# A nanobody against a DUF721 domain-containing protein

A tyrosine sits on a helix of the target, a DUF721 domain-containing protein from Schleiferiaceae, with leucines nearby and a lysine one turn along. The site around it is mostly helical, mixing nonpolar side chains with charged ones. All structures here are computed, and each verdict comes from a prediction about the interface, with no affinity measured.

Target sequence: MKRKNELSLGEVLQLLKKKYGWGDKMMEVAAKNAWYRILGPVAQNHTINISYERQTLTIHLNSSVLREELWMYKEKLIKAINEEIGQEEIVVKNIVLL

Starting nanobody: QVQLQESGGGLVQAGGSLRLSCAASGISISFYLLAWYRQTPGKQRERIAIIDIDGNTDYVDSVKGRFTISRDDAKNTMYLQMNSLIPEDTAVYYCNLESPFPGFPEEFWGRGTQVTVSS

Here is the predicted structure of the unmutated complex.
């Protein structure tokens, strides 16, 4: 054993991910893709802008009716997005509908 | 690019059972109402079973108690368990996804699978 405190490559990568958030861009892409995959044409036709920061997915919608309807499903939507992404850790903790 | 593919159909004797599957690709089933329809030649498609995003189900009287619709959102697949089959169940069976949002209707259809029940 070379060193008593040496970490494996996988352990180092996990620590770097937690410390620096080096996976944020990949998580952003995954969260955006999940949004479109879950809601299909509804998302495609009504999303003005979508952004991701600090585990929050912010979606600008072109319809107040859709925003109100989706707000009623917010918790189910968060769950569906994380299940669609399939990562062990939670990628989206909150959704903001504008 | 959205595809729904039914499987599990075929020939079965009266009193038998079949399980139909509908696998989705290009879209997640999680936020859709899921349904099974059937159609005999020369007749309109009939919705026979529906399951909502919360798992609540409803059936037409002719299949109630014999058929069970279910969903597995993690596998992106829905099912129809068909028990106590009778010749009148002979039809092409289609899976269907329908938007749960009243102001934003949309739906997708499978290509259908034949079920034939012999007496």
């Amino acid at each position: 054993m070379k060193r008593k405190n040496e970490l494996s490559l996988g352990e180092v990568l996990q620590l770097l991910k937690k410390k620096y958030g080096w996976g944020d861009k990949m998580m952003e892409v995954a969260a955006k893709n999940a949004w479109y995959r879950i809601l299909g044409p509804v998302a495609q036709n009504h999303t003005i802008n979508i952004s991701y920061e600090r585990q929050t997915l912010t979606i600008h919608l072109n319809s107040s009716v859709l925003r109100e309807e989706l707000w009623m499903y917010k918790e189910k939507l968060i769950k569906a997005i994380n299940e669609e992404i399939g990562q062990e850790e939670i990628v989206v903790k909150n959704i903001v509908l504008l | 690019q959205v595809q729904l593919q039914e499987s599990g159909g075929g020939l079965v004797q009266a009193g038998g059972s079949l399980r139909l599957s509908c696998a989705a690709s290009g879209i997640s089933i999680s936020f859709y109402l899921l349904a099974w329809y059937r159609q005999t030649p020369g007749k309109q498609r009939e919705r026979i079973a529906i399951i909502d995003i919360d798992g609540n189900t409803d059936y037409v009287d002719s299949v109630k108690g014999r058929f069970t619709i279910s969903r597995d959102d993690a596998k992106n697949t829905m099912y129809l368990q068909m028990n106590s089959l009778i010749p009148e169940d002979t039809a092409v069976y289609y899976c269907n996804l329908e938007s749960p949002f009243p102001g934003f209707p949309e739906e997708f259809w499978g290509r259908g699978t034949q079920v034939t029940v012999s007496s």

Numbering is sequential along each chain and follows no antibody scheme. Every swap is in the binder.

The starting design, the first lead, uses all three CDRs. In CDR1, Ser28 forms a backbone-to-backbone hydrogen bond with target Arg37, and Phe31 lies among target Ile38, Leu39, Tyr73, Lys76, Leu77 and Ala80. In CDR2, Ile53 rests against target Tyr73 and Lys76, and Asp54 forms a salt bridge with that lysine. In CDR3, Phe101 meets target Leu39, Glu69, Leu70 and Tyr73, Phe104 meets target His46, Val65 and Leu66, and Glu106 and Phe108 touch target Pro41.

Trial 1. Gly103Arg is predicted to bind about as well as the starting design. The CDR3 glycine only grazes target Glu69, whereas arginine forms a salt bridge with it and leans on target Val65. Binder Phe31 meanwhile loses target Ala80. The charges are complementary, but the cost of desolvating and ordering a long side chain may cancel the benefit. The swap is dropped.

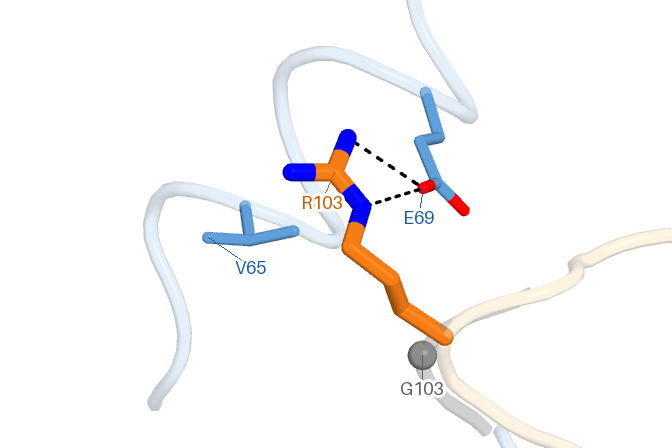
Gly103Arg beside target Val65 and Glu69, with the old side chain in gray, the new one in orange and target residues in blue. Throughout, dashed lines are the polar contacts of just the one model drawn; the text counts only contacts that most of the models share.

Trial 2. Phe31Met leaves predicted binding essentially unchanged. Methionine keeps the ring's contacts with target Ile38, Leu39, Tyr73, Lys76 and Leu77, though not Ala80. A flexible nonpolar chain can apparently stand in for an aromatic one here. The starting design remains the current lead.

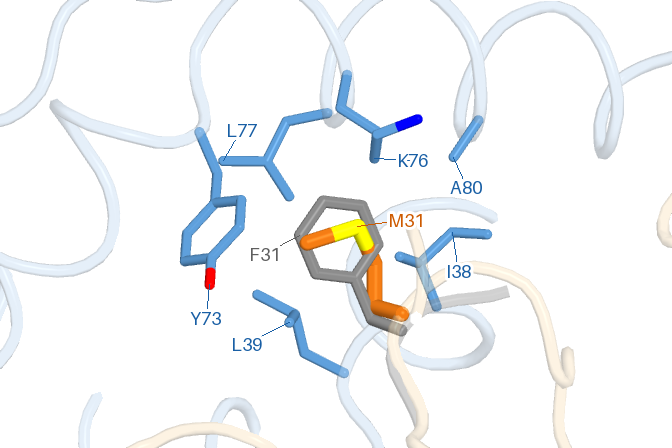
Phe31Met among target Ile38, Leu39, Tyr73, Lys76, Leu77 and Ala80.

Trial 3. Gly26Ser is neither favored nor disfavored by the calculation. Both residues make only glancing contact with target Arg37, so the added hydroxyl finds no partner at this edge of CDR1. Glycine stays.

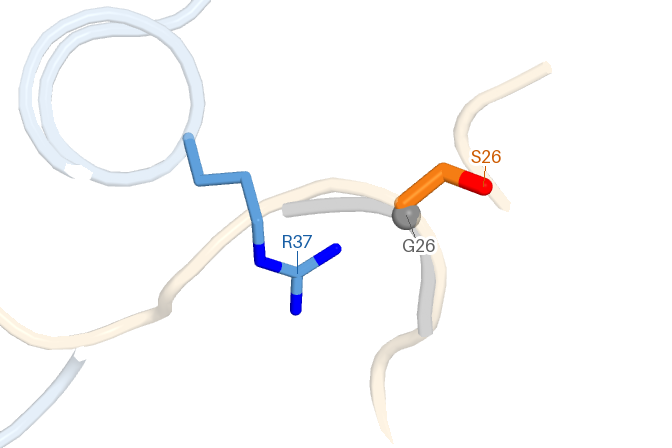
Gly26Ser near target Arg37.

Trial 4. Ser28Gly/Phe104Trp is predicted to bind worse, and the model cannot place the binder reliably. In the current lead, Ser28 bonds to the backbone of target Arg37 and touches Ile38, while binder Phe104 lies against target His46, Val65 and Leu66. Glycine could loosen CDR1 and tryptophan could be too bulky, but their effects cannot be separated. Neither is kept.

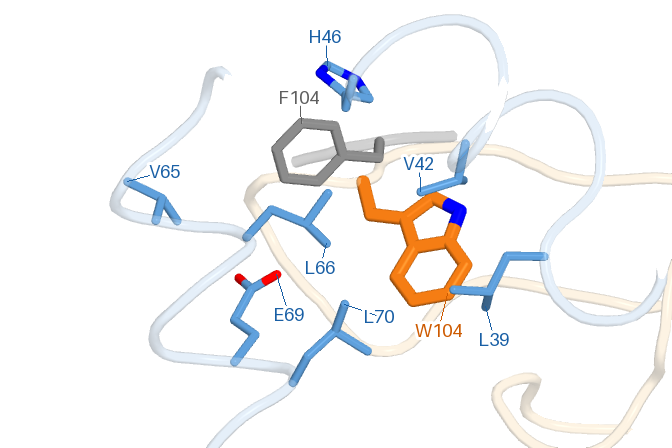
Phe104Trp with target Leu39, Val42, His46, Val65, Leu66, Glu69 and Leu70.

Trial 5. The calculation disfavors Ser28Gln/Glu106Trp, again without settling on a dependable pose. Both swaps enlarge side chains at the interface, one by target Arg37 and Ile38, the other by target Pro41. Crowding is plausible, though there are no trustworthy new contacts to confirm it or to single out either swap. Both are discarded.

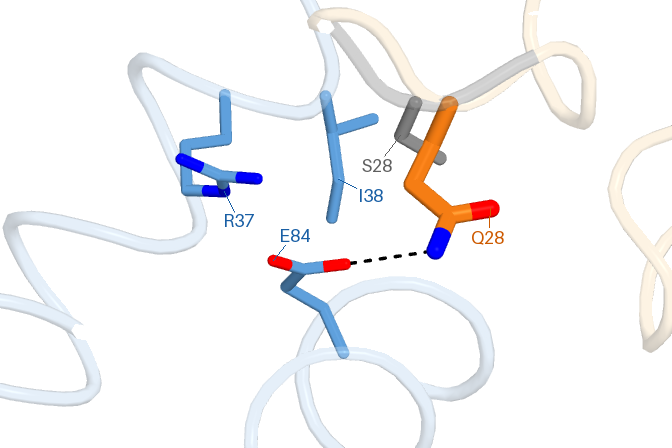
Ser28Gln near target Arg37, Ile38 and Glu84.

Trial 6. Tyr32Asn/Glu106Ser is predicted to bind better and becomes the current lead. In CDR1, Tyr32 skims the target from Ile38 to Pro41, while asparagine brushes only Ile38. In CDR3, serine keeps the glutamate's contact with target Pro41. Removing bulk and an unpaired charge may help the loops settle on this nonpolar stretch, but neither swap can be credited alone.

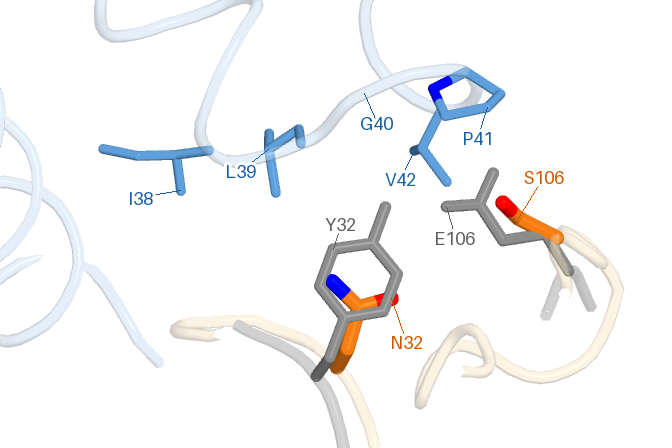
Tyr32Asn/Glu106Ser beside target Ile38, Leu39, Gly40, Pro41 and Val42.

Trial 7. With Phe31Ile, predicted binding stays about level with the current lead. The shorter, branched side chain holds target Ile38 and Leu39 but no longer reaches Tyr73, Lys76, Leu77 or Ala80. The contacts do not explain why so much can be shed at no evident cost. The swap is not adopted.

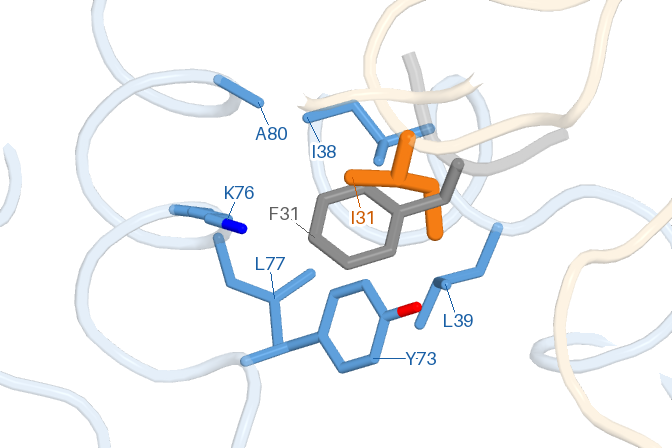
Phe31Ile with target Ile38, Leu39, Tyr73, Lys76, Leu77 and Ala80.

Trial 8. Phe31Met, now made alongside Asn32 and Ser106, is favored by the calculation and carried forward. Methionine matches the ring's contacts with target Ile38, Leu39, Tyr73, Lys76 and Leu77, and this time keeps Ala80 too. Its flexibility may give a closer fit between the helices. Since the same swap was neutral in trial 2, the benefit seems to depend on the surrounding binder residues.

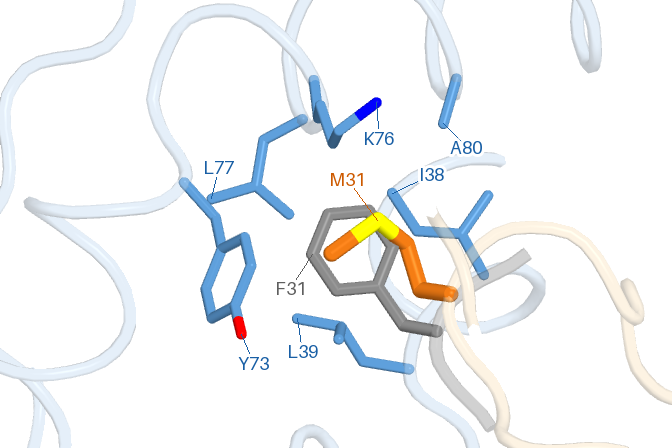
Phe31Met amid target Ile38, Leu39, Tyr73, Lys76, Leu77 and Ala80.

Trial 9. Phe104Val is predicted to bind far worse. In the current lead, this CDR3 ring spans target His46, Ser63, Val65, Leu66 and Glu69. Valine retains His46 and Leu66 and picks up target Val42, but gives up the rest, and binder Ser106 loses target Pro41. A small branched group seems unable to replace the broad ring, so phenylalanine stays.

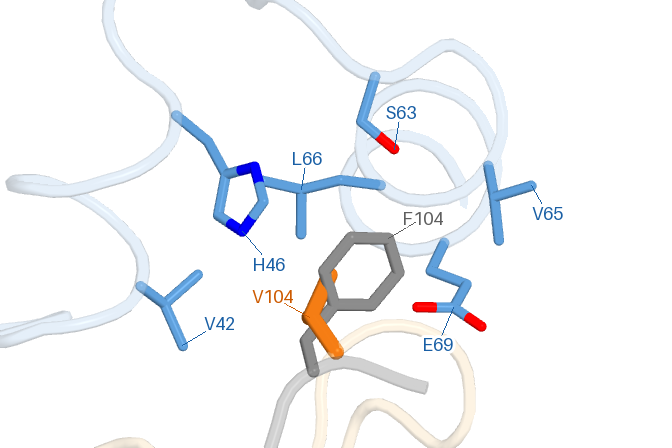
Phe104Val with target Val42, His46, Ser63, Val65, Leu66 and Glu69.

Trial 10. Phe104Leu is also strongly disfavored by the calculation and is set aside. No reliable pose emerges, so leucine's contacts are unknown. It is nonpolar and larger than valine, which suggests that the target surface around His46 and Leu66 needs a particular shape as well as hydrophobicity.

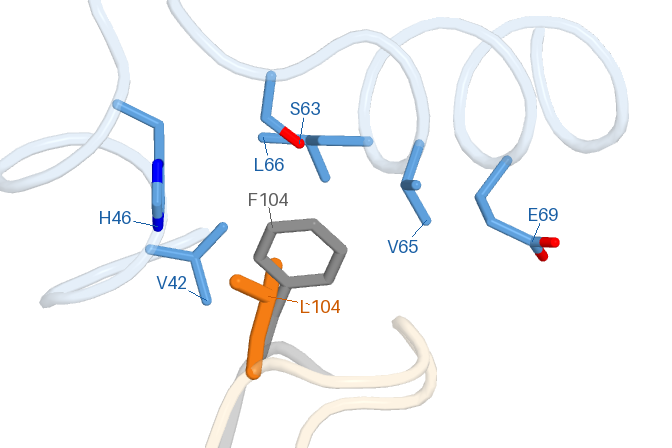
Phe104Leu near target Val42, His46, Ser63, Val65, Leu66 and Glu69.

Trial 11. Phe101Tyr is predicted to bind worse than the current lead. The CDR3 ring still meets target Leu39, Leu70 and Tyr73 but loses Val42, and the salt bridge from binder Asp54 to target Lys76 disappears. The hydroxyl gains no hydrogen bond to the target, and accommodating it in these largely nonpolar surroundings may shift the binder. Phe101 is retained.

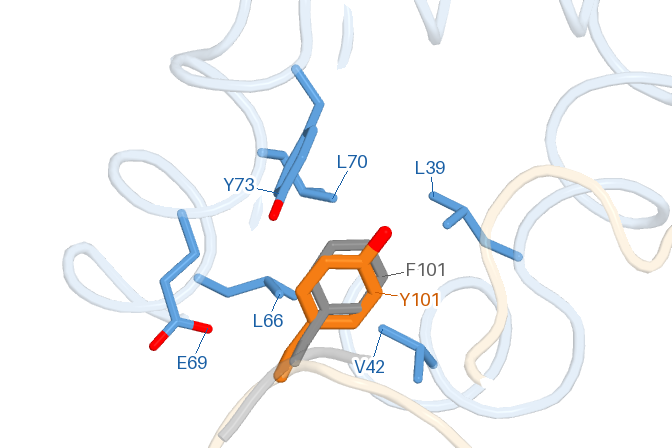
Phe101Tyr among target Leu39, Val42, Leu66, Glu69, Leu70 and Tyr73.

Trial 12. The calculation favors Ser30Arg, which joins the current lead. The CDR1 serine hardly reaches target Ile38 and Ala80. Arginine extends along target Ala80, Glu83 and Glu84 and forms salt bridges with both glutamates, while binder Ser28 gains a hydrogen bond to Glu84. A long, positive side chain suits this acidic end of the helix, which probably accounts for the gain.

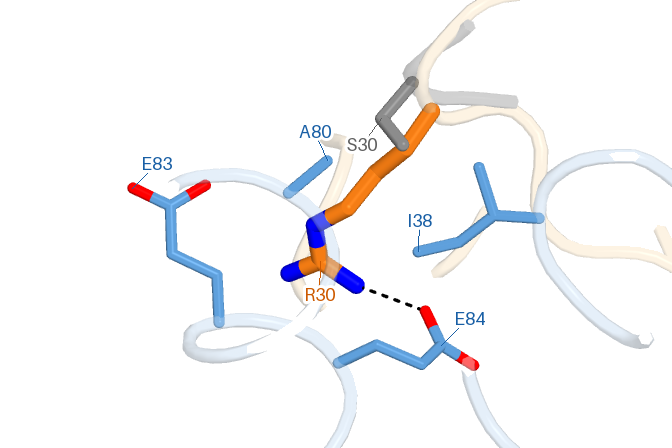
Ser30Arg with target Ile38, Ala80, Glu83 and Glu84.

Trial 13. Gly103Arg, tried on this newer design, makes no appreciable difference to predicted binding. Arginine touches target Val65, but the salt bridge to target Glu69 seen in trial 1 does not form. An acidic neighbor alone is evidently no guarantee that an arginine will help, and glycine remains.

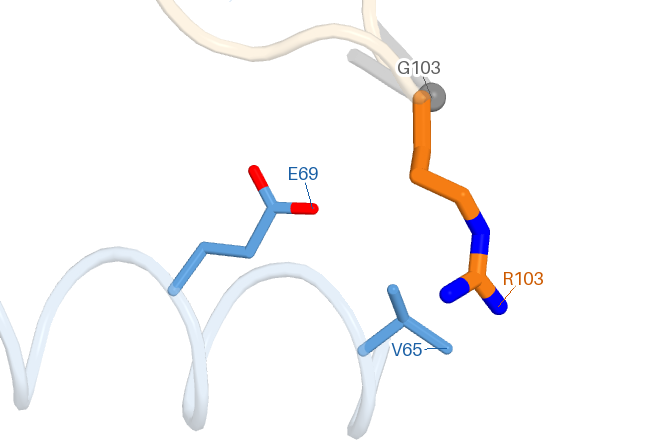
Gly103Arg next to target Val65 and Glu69.

Trial 14. Phe104Tyr is disfavored by the calculation. The ring keeps target His46, Val65 and Leu66, and the residue adds hydrogen bonds to target Ser63 and the Leu66 backbone, but the packing against Ser63 and Glu69 is lost. The new bonds may not repay the cost of desolvating the hydroxyl and reseating the ring. The current lead stands.

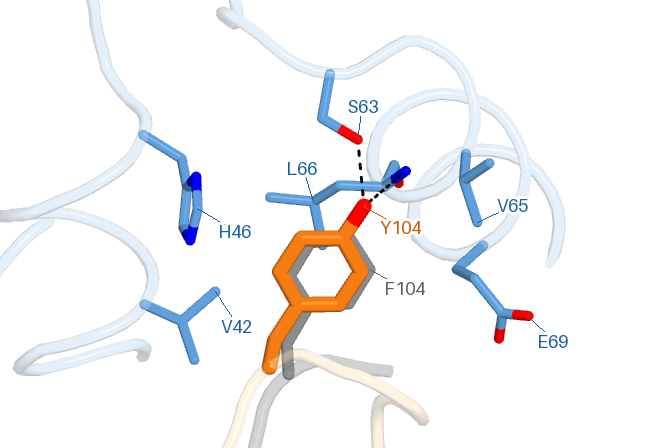
Phe104Tyr with target Val42, His46, Ser63, Val65, Leu66 and Glu69.

Trial 15. Leu33Asn is predicted to bind better and is kept. Neither residue at this CDR1 position makes lasting contact with the target. Elsewhere, binder Ile53 gains contact with target Lys76, and binder Met31 loses target Tyr73. An indirect effect on loop shape is possible, but the contacts do not explain the improvement.

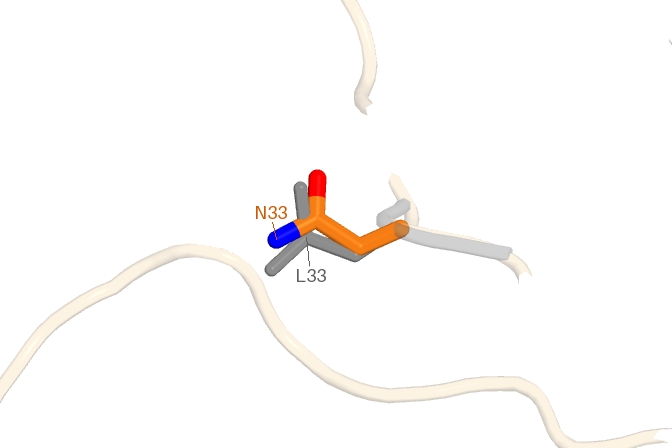
Leu33Asn, with no target residue close enough to be drawn.

Trial 16. Restoring the original ring with Met31Phe gives a design predicted to bind worse. Methionine now touches target Ile38, Lys76, Leu77 and Ala80. Phenylalanine adds Leu39 and Tyr73, and binder Phe101 gains target Glu69. Wider contact thus brings no advantage, perhaps because the rigid ring fits the altered CDR1 less comfortably. Methionine stays, in agreement with trial 8.

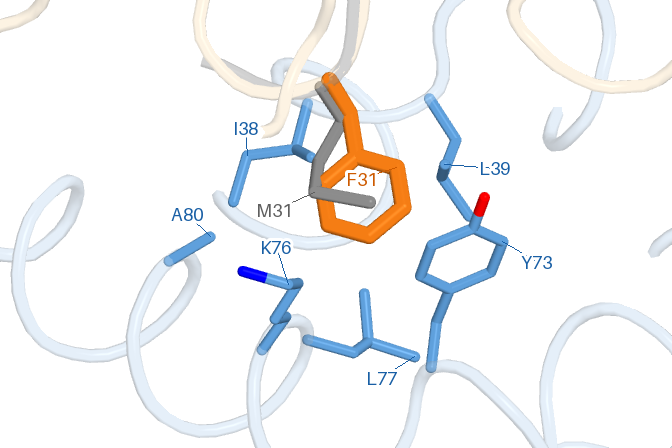
Met31Phe among target Ile38, Leu39, Tyr73, Lys76, Leu77 and Ala80.

Trial 17. Ser99Gly is disfavored relative to the current lead. The serine only brushes target Val42, yet its removal has wide effects. Binder Met31 loses target Leu77, binder Phe101 trades target Val42 for Glu69, and binder Ser106 leaves target Pro41. Serine may help hold CDR3 in shape where glycine allows too much freedom, and it is retained.

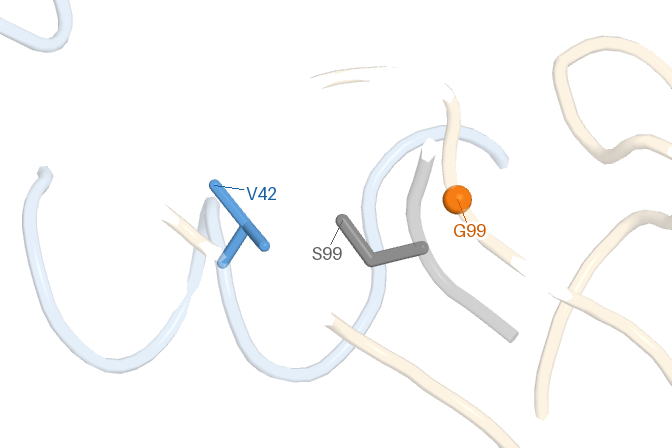
Ser99Gly beside target Val42.

Trial 18. Phe104Glu is predicted to bind worse and is not kept. Glutamate touches target Val42 and hydrogen-bonds to His46, but abandons Ser63, Val65, Leu66 and Glu69. Binder Ser106 loses target Pro41, while binder Arg30, Met31 and Phe101 gain target Ile38, Tyr73 and Glu69, respectively. The bond to histidine may partly offset the missing ring, since the penalty is milder than those of valine and leucine on an earlier lead.

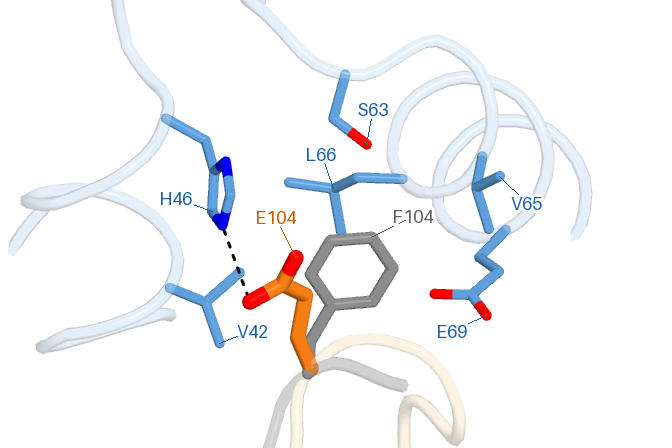
Phe104Glu with target Val42, His46, Ser63, Val65, Leu66 and Glu69.

Trial 19. Met31Glu is heavily disfavored by the calculation. The binder adopts a different pose, in which glutamate touches target Val29 in place of Ile38, Lys76, Leu77 and Ala80. Burying a carboxylate in that mostly nonpolar patch is probably too costly, even with a lysine nearby. The swap is rejected.

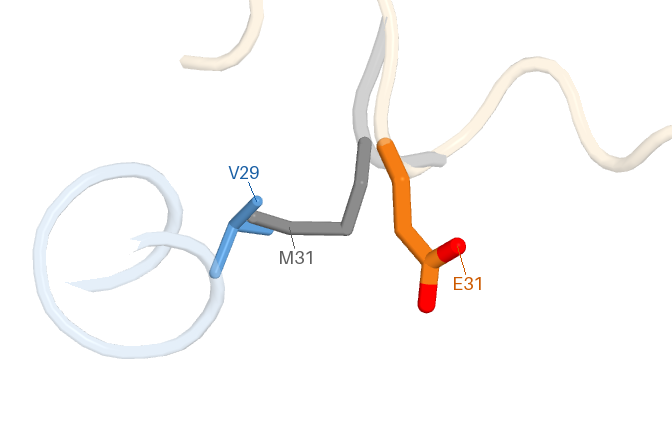
Met31Glu near target Val29, with the old binder laid onto the new pose.

The best design overall is the lead from trial 15, which carries Ser30Arg/Phe31Met/Tyr32Asn/Leu33Asn/Glu106Ser. It is predicted to bind far better than the start, and its interface is modelled with confidence.

Final nanobody: QVQLQESGGGLVQAGGSLRLSCAASGISIRMNNLAWYRQTPGKQRERIAIIDIDGNTDYVDSVKGRFTISRDDAKNTMYLQMNSLIPEDTAVYYCNLESPFPGFPSEFWGRGTQVTVSS

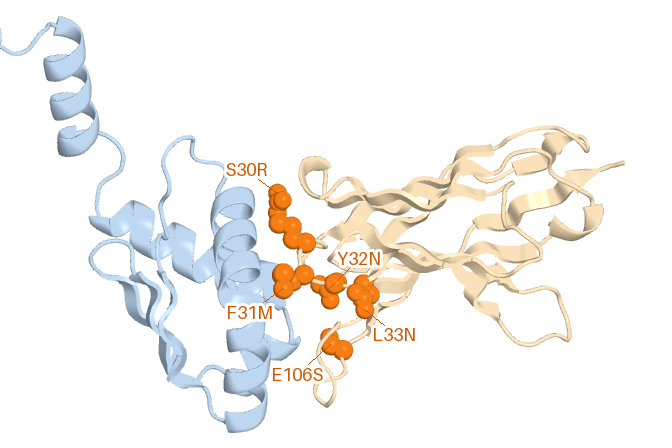
The whole final complex, with the target in pale blue, the binder in pale orange and the side chains that differ from the start as orange spheres.

For this target, the predictions favor nonpolar side chains at binder positions 31, 101 and 104, flanked by charge pairs. Position 104 needs phenylalanine against target His46, Ser63, Val65, Leu66 and Glu69, and every replacement tried alone is disfavored. Position 101 prefers phenylalanine to tyrosine against target Leu39, Val42, Leu70 and Tyr73. Position 31 accepts several nonpolar residues, with methionine preferred once Asn32 and Ser106 are present.

Around that core, the calculation favors arginine at binder position 30, facing target Glu83 and Glu84. It also favors asparagine at 33, and Asn32 with Ser106 as a pair. The best design preserves binder Ile53 and Asp54 at target Lys76, binder Phe108 at target Pro41, and the backbone bond from binder Ser28 to target Arg37, though none of these is tested alone.

The predictions argue against a negative charge at binder position 31 or 104, an aliphatic residue at 104, a hydroxyl on either the 101 or the 104 ring, and glycine at 99. Serine at 26 and arginine at 103 bring no computed benefit.